The target is indole-3-glycerol-phosphate synthase from Campylobacter: MLIFGHDLIKTPSFIFTHRNFRSEKGAIFCFEYDEKQIKEAKKQGVKFAIFVKEKDEIFLSNALGAEYLIFKDENLAKFGARAAEFYLFDSKILALVKELCHLEKYYEMGVDGVILESFIHLKS

The starting binder is a 116-residue nanobody: QLQLVESGGGLVQAGGSMRLSCAASGSISSEMMGWHRQAPGKQRELVAAIHGGDTGYDDSVKGRFTISRDNTKNTVYLQMNSLKVEDTAVYYCARIGLFSSTADYWGQGTQVTVSS

The target site includes hydrophobic strand residues such as Phe16, Phe51 and Phe71, charged loop residues such as Arg19, Lys53 and Lys72, and the chain's end, Glu117 to Ser124. Both chains are numbered sequentially, with no antibody numbering scheme. All structures and changes in binding are computed, and none is confirmed by measurement. Each variant makes swaps in the working design, meaning the best binder so far.

If you try His51→Leu + Gly52→Arg, what outcome for binding do you anticipate? Both sit in CDR2, and the starting binder has no reliable pose from which to read contacts.

Result: A predicted improvement, and this becomes the working design. Leu51 packs against target Leu122, while Arg52 hydrogen-bonds to the backbone of target Glu117, Ser118 and Ile120. Leucine suits a hydrophobic neighbour, and arginine can donate to several carbonyls at a helix end, so either swap may help.

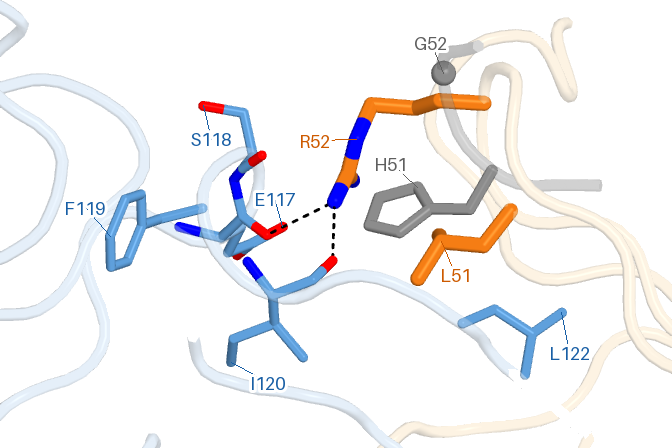
His51→Leu + Gly52→Arg, with old side chains gray, new ones orange, and target Glu117 to Ile120 and Leu122 blue. In every panel, a dashed line is a polar contact in that particular model; the text goes by what most predictions agree on, which may be fewer bonds.

What is Arg52→Asp + Gly56→Ala likely to do to binding? Arg52 makes those backbone bonds, and Gly56, also in CDR2, grazes target Leu122 and Ser124.

Result: It is predicted to diminish binding greatly, and no dependable pose remains. Aspartate cannot donate hydrogen bonds as arginine does, which is a plausible cause, though the alanine may contribute.

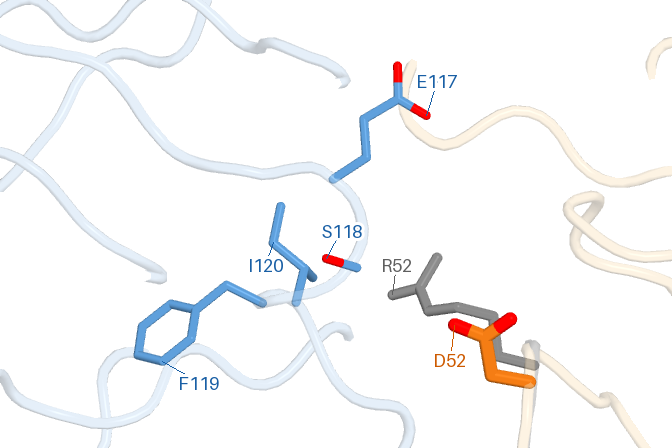
Arg52→Asp beside target Glu117, Ser118 and Ile120.

Would Asp54→Val + Ser100→Arg disrupt binding? In CDR2, Asp54 hydrogen-bonds to target His121 and the Leu122 backbone. In CDR3, Ser100 lightly touches target Glu32 and Lys53.

Result: Yes, predicted binding is severely disrupted, and the binder cannot be placed with confidence. Valine's side chain makes no hydrogen bonds, and arginine may be repelled by target Lys53.

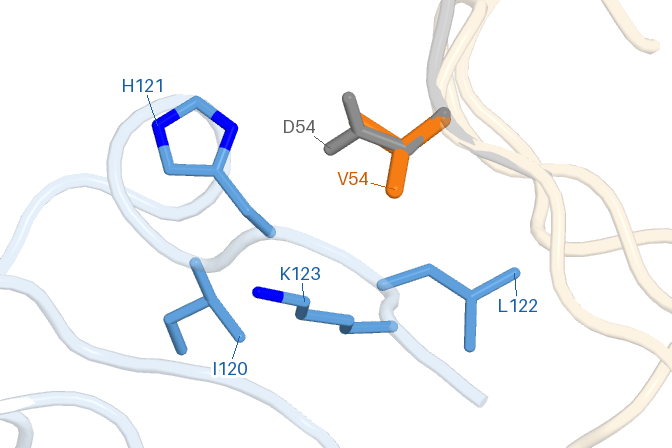
Asp54→Val, laid onto the earlier pose, near target His121 and Leu122.

What would you anticipate from Asp54→Asn + Phe99→Val? Asp54 holds target His121 and Leu122, while Phe99 in CDR3 nestles among target Phe51, Val52, Lys53, Ile70, Phe71, Lys72 and Leu96.

Result: A large predicted decline, with no reliable pose. Valine is probably too small to fill the ring's place, although losing the charge at binder position 54 could also matter.

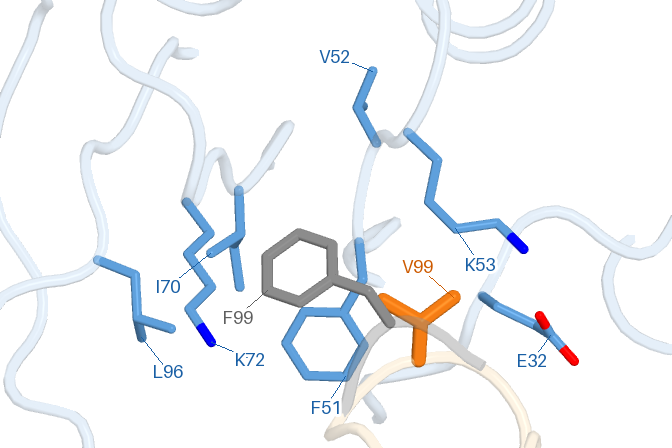
Phe99→Val, overlaid on the earlier pose, among target Phe51, Lys53, Ile70 and Leu96.

How is Arg52→Lys + Asp58→Gly likely to affect binding? Arg52 bonds to the target backbone, and Asp58 in CDR2 forms a salt bridge with target Arg19.

Result: Modelled binding diminishes, and the pose becomes uncertain. Lysine keeps the charge but lacks arginine's spread of hydrogen-bond donors, and glycine cannot form the salt bridge. Either loss could be responsible.

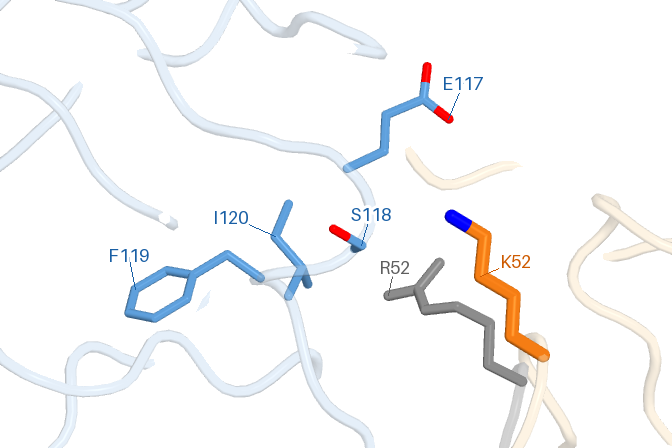
Arg52→Lys next to target Glu117 through Ile120.

Would Gly97→Asp disrupt binding? This CDR3 glycine has no lasting contact with the target.

Result: No, it enhances predicted binding and joins the working design. Asp97 only brushes target Lys72. Binder Leu98 trades target Phe51 for Ile120, and binder Ser101 gains packing with target Phe16 and Glu32. Binder Leu46 leaves target His18, and the Phe99 backbone loses a hydrogen bond to target Lys53. Attraction to Lys72 or a less flexible loop may explain the gain.

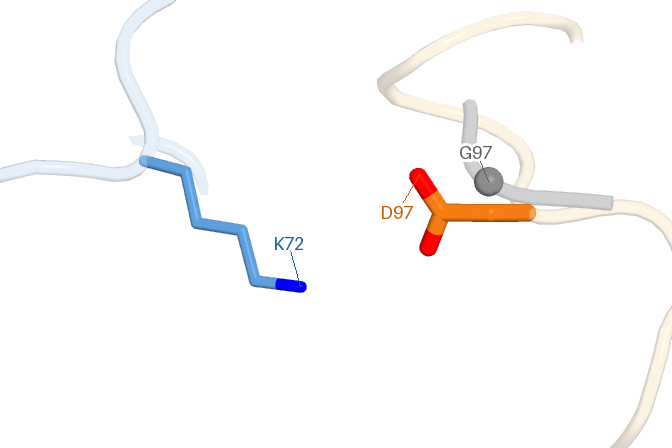
Gly97→Asp with target Lys72.

If you try Arg52→His + Gly56→Pro, what do you expect? Arg52 still bonds to the backbone of target Glu117, Ser118 and Ile120, and Gly56 skims target Leu122.

Result: A steep decline in computed binding. His52 keeps only the bond to Ser118, Pro56 packs against target Leu122 and Ser124, and binder Glu31 comes near the like-charged target Glu117. Lost bonds, repulsion and a proline-constrained loop could all outweigh the added packing.

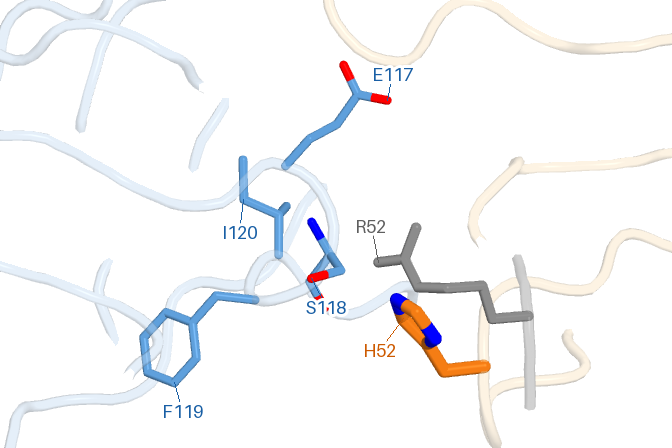
Arg52→His alongside target Glu117, Ser118 and Ile120.

What is Leu51→Tyr + Asp54→Phe likely to do? Both existing residues rest against target Leu122, and Asp54 hydrogen-bonds to its backbone and to target His121.

Result: Binding is expected to diminish sharply, and no convincing pose emerges. Two aromatic rings may crowd this stretch of the target, and phenylalanine cannot replace the aspartate's polar bonds.

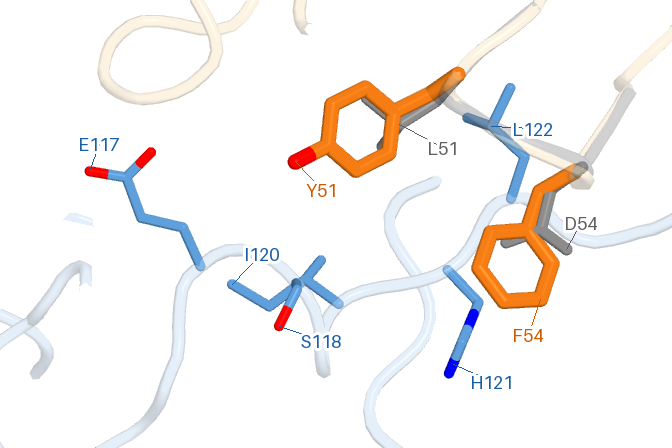
Leu51→Tyr + Asp54→Phe, laid onto the earlier pose, near target Ile120, His121 and Leu122.

Would Met32→Tyr + Phe99→Glu disrupt binding? Met32 in CDR1 lies against target Phe16 and Leu122, and Phe99 occupies the pocket around target Phe51, Ile70 and Phe71.

Result: Yes, the prediction is far worse, with no trustworthy pose. Burying a charge among hydrophobic residues is probably costly despite the lysines nearby, and tyrosine may fit poorly in methionine's place.

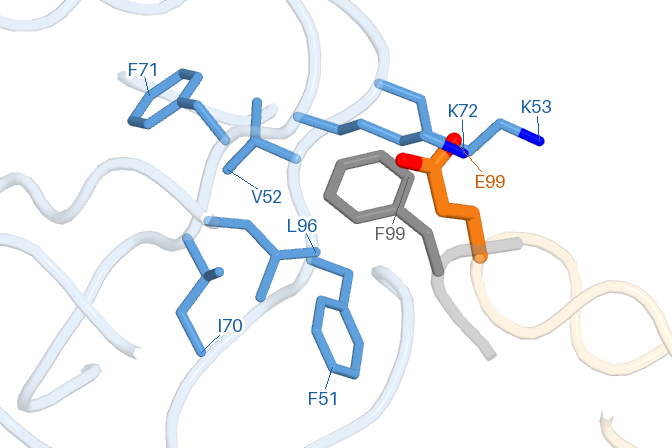
Phe99→Glu among target Phe51, Lys53, Phe71 and Lys72.

What outcome do you anticipate for Ile96→Trp? This CDR3 isoleucine makes no consistent contact with the target.

Result: A predicted decline. Trp96 makes none either, but contacts shift elsewhere. Binder Leu98 and Phe99 gain some, while Arg52 loses its bond to target Ser118 and Ser101 leaves target Phe16. The effect seems indirect, and the contacts do not clearly explain it.

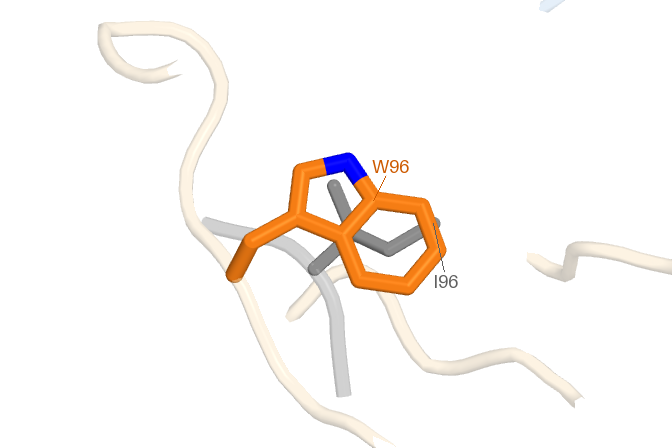
Ile96→Trp, with no target residue close enough to draw.

What is Leu51→Ile + Phe99→Asn likely to do to binding? Leu51 touches target Leu122, and Phe99 sits against target Phe51, Phe71 and their neighbours.

Result: Predicted binding falls a long way, leaving no reliable pose. Small, polar asparagine is probably a poor substitute for the ring, while isoleucine's different branching cannot be judged separately.

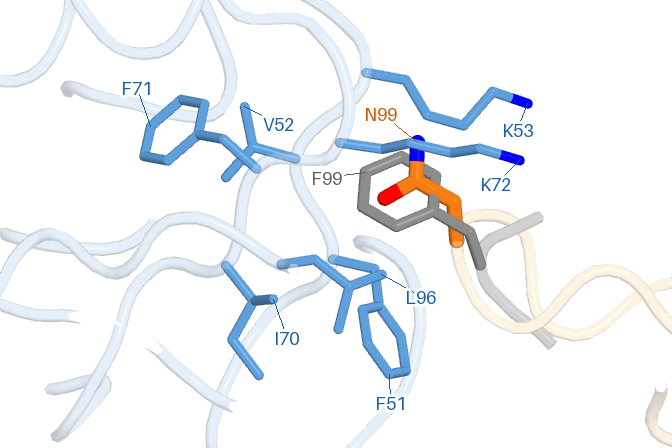
Phe99→Asn with target Phe51, Ile70, Phe71 and Leu96.

Would Arg52→Asn + Gly56→Ser disrupt binding? Arg52 reaches the target backbone around Ser118, while Gly56 only just meets target Leu122.

Result: Yes, modelled binding weakens. Ser56 packs against target Leu122, but Asn52 makes no steady contact, and binder Phe99 loses target Ile70. Asparagine can donate hydrogen bonds, yet it seems too short to deliver them here.

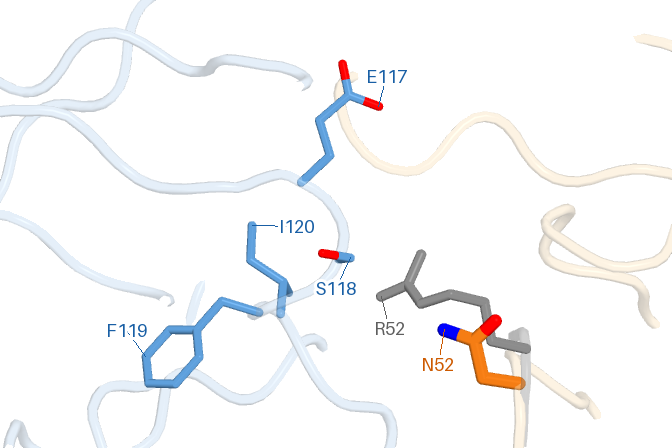
Arg52→Asn and target Glu117 through Ile120.

If you try Ser100→Thr + Ser101→Gly in CDR3, what do you anticipate? Ser100 grazes target Glu32 and Lys53. Ser101 packs against target Phe16 and Glu32 and bonds to the latter's backbone.

Result: Essentially no predicted change, so the working design stays. Thr100 packs against target Lys53, while Gly101 keeps only faint contacts. With other contacts shifting too, gains and losses may cancel.

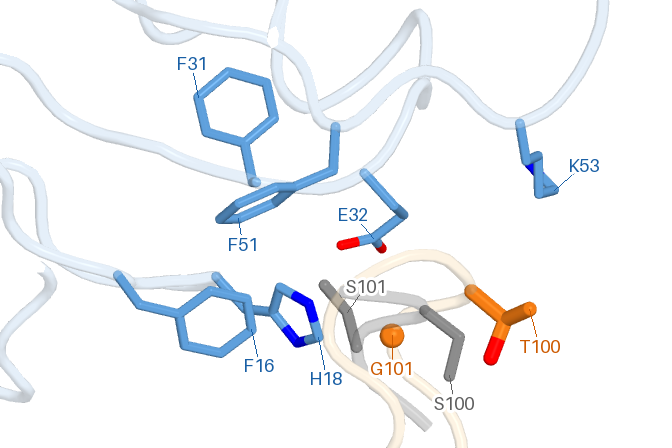
Ser100→Thr + Ser101→Gly near target Phe16, Glu32 and Lys53.

What is Met32→Leu + Thr55→Gln likely to do? Met32 contacts target Phe16 and Leu122, and Thr55 in CDR2 brushes target Leu122 and Ser124.

Result: Likely nothing, by the prediction, and neither swap is kept. Leu32 retains target Phe16 but not Leu122, and Gln55 stays peripheral. A similarly sized hydrophobic side chain appears adequate at binder position 32.

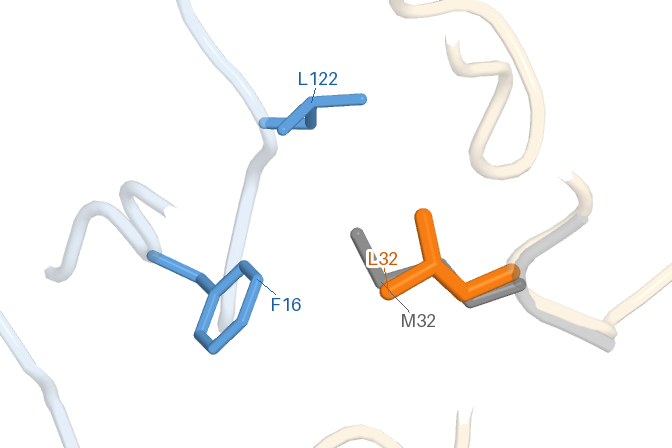
Met32→Leu with target Phe16 and Leu122.

Would Ala49→Phe + Phe99→Trp disrupt binding? Ala49 in CDR2 scarcely reaches target Leu122, and Phe99 lies in the pocket by target Phe51 and Phe71.

Result: Yes, computed binding suffers badly, and no firm pose is found. Both swaps add bulk, so crowding is plausible, but it could arise at either position.

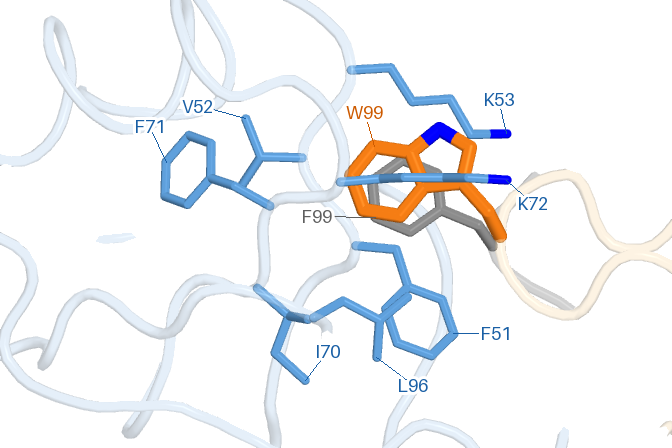
Phe99→Trp among target Phe51, Ile70, Phe71 and Lys72.

What do you expect from Leu98→Ile + Ser100→Leu in CDR3? Leu98 packs against target Phe16 and Ile120, and Ser100 lightly touches target Glu32 and Lys53.

Result: A predicted improvement, and both swaps enter the working design. Ile98 contacts target Phe16 and Phe51. Leu100 lies against target Lys53 and hydrogen-bonds to it through its own backbone. Binder Thr55 gains backbone bonds to target Ser124, while Phe99 trades target Val52 and Ile70 for Leu96. Better hydrophobic fit, including along the lysine's carbon chain, may be the reason, though neither swap is tested alone.

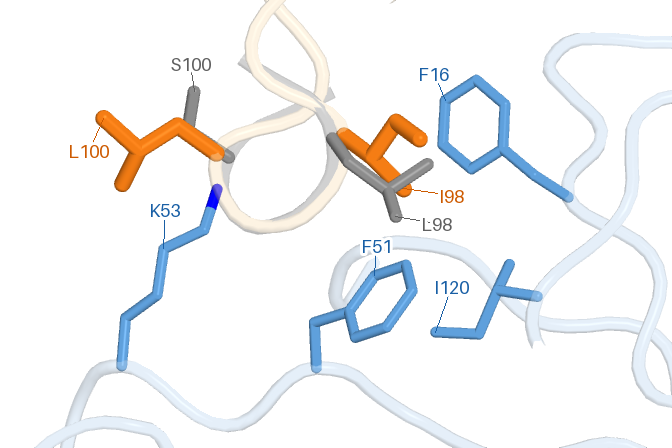
Leu98→Ile + Ser100→Leu beside target Phe16, Phe51, Lys53 and Ile120.

How is Ile98→Gln + Ser101→Asn likely to affect binding? Ile98 rests on target Phe16 and Phe51, and Ser101 on target Phe16 and Glu32.

Result: Predicted binding diminishes greatly, with no dependable pose. Polar glutamine probably suits the two aromatic rings poorly, and asparagine may crowd the serine's place.

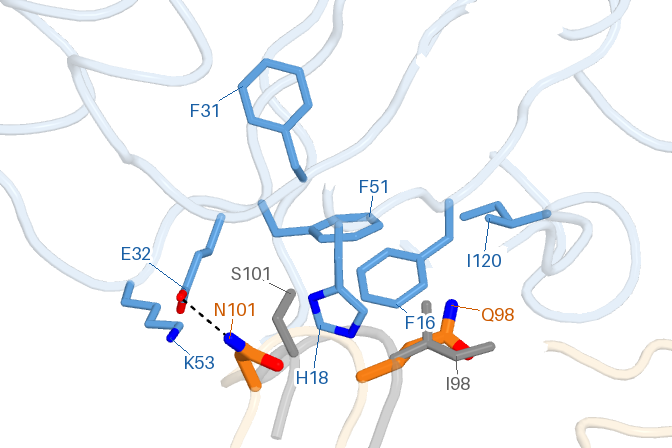
Ile98→Gln + Ser101→Asn near target Phe16, Glu32 and Phe51.

The best design overall carries His51→Leu + Gly52→Arg + Gly97→Asp + Leu98→Ile + Ser100→Leu. It is predicted to bind far better than the start, with moderate confidence in the modelled interface.

Its sequence is: QLQLVESGGGLVQAGGSMRLSCAASGSISSEMMGWHRQAPGKQRELVAAILRGDTGYDDSVKGRFTISRDNTKNTVYLQMNSLKVEDTAVYYCARIDIFLSTADYWGQGTQVTVSS

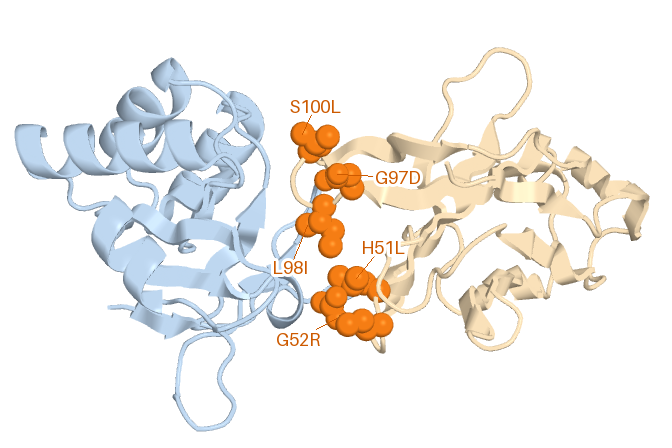
The whole final complex, with the target pale blue, the binder pale orange, and side chains that differ from the start as orange spheres.

The predictions favor a binder that holds two areas of this target. At the target's chain end, they favor a long hydrogen-bond donor, binder Arg52, against the backbone of target Ser118 and Ile120. They also favor medium-sized hydrophobic residues nearby: Leu51 against target Leu122, and methionine or leucine at binder position 32 against target Phe16. Binder Asp54 bonds to the target Leu122 backbone, and binder Asp58 pairs with target Arg19.

On the target's strands, the predictions favor a hydrophobic CDR3, with Ile98 on target Phe16 and Phe51, Phe99 in the pocket by target Phe51, Phe71 and Leu96, and Leu100 along target Lys53. Just before them, aspartate is preferred to glycine at binder position 97.

They argue against replacing binder Arg52, Asp54 or Phe99, even with similar residues, against a polar side chain at binder position 98, and against large aromatics at binder positions 32, 49, 51 and 96. Only the warning about position 96 rests on a single swap, and the others are inferred from pairs.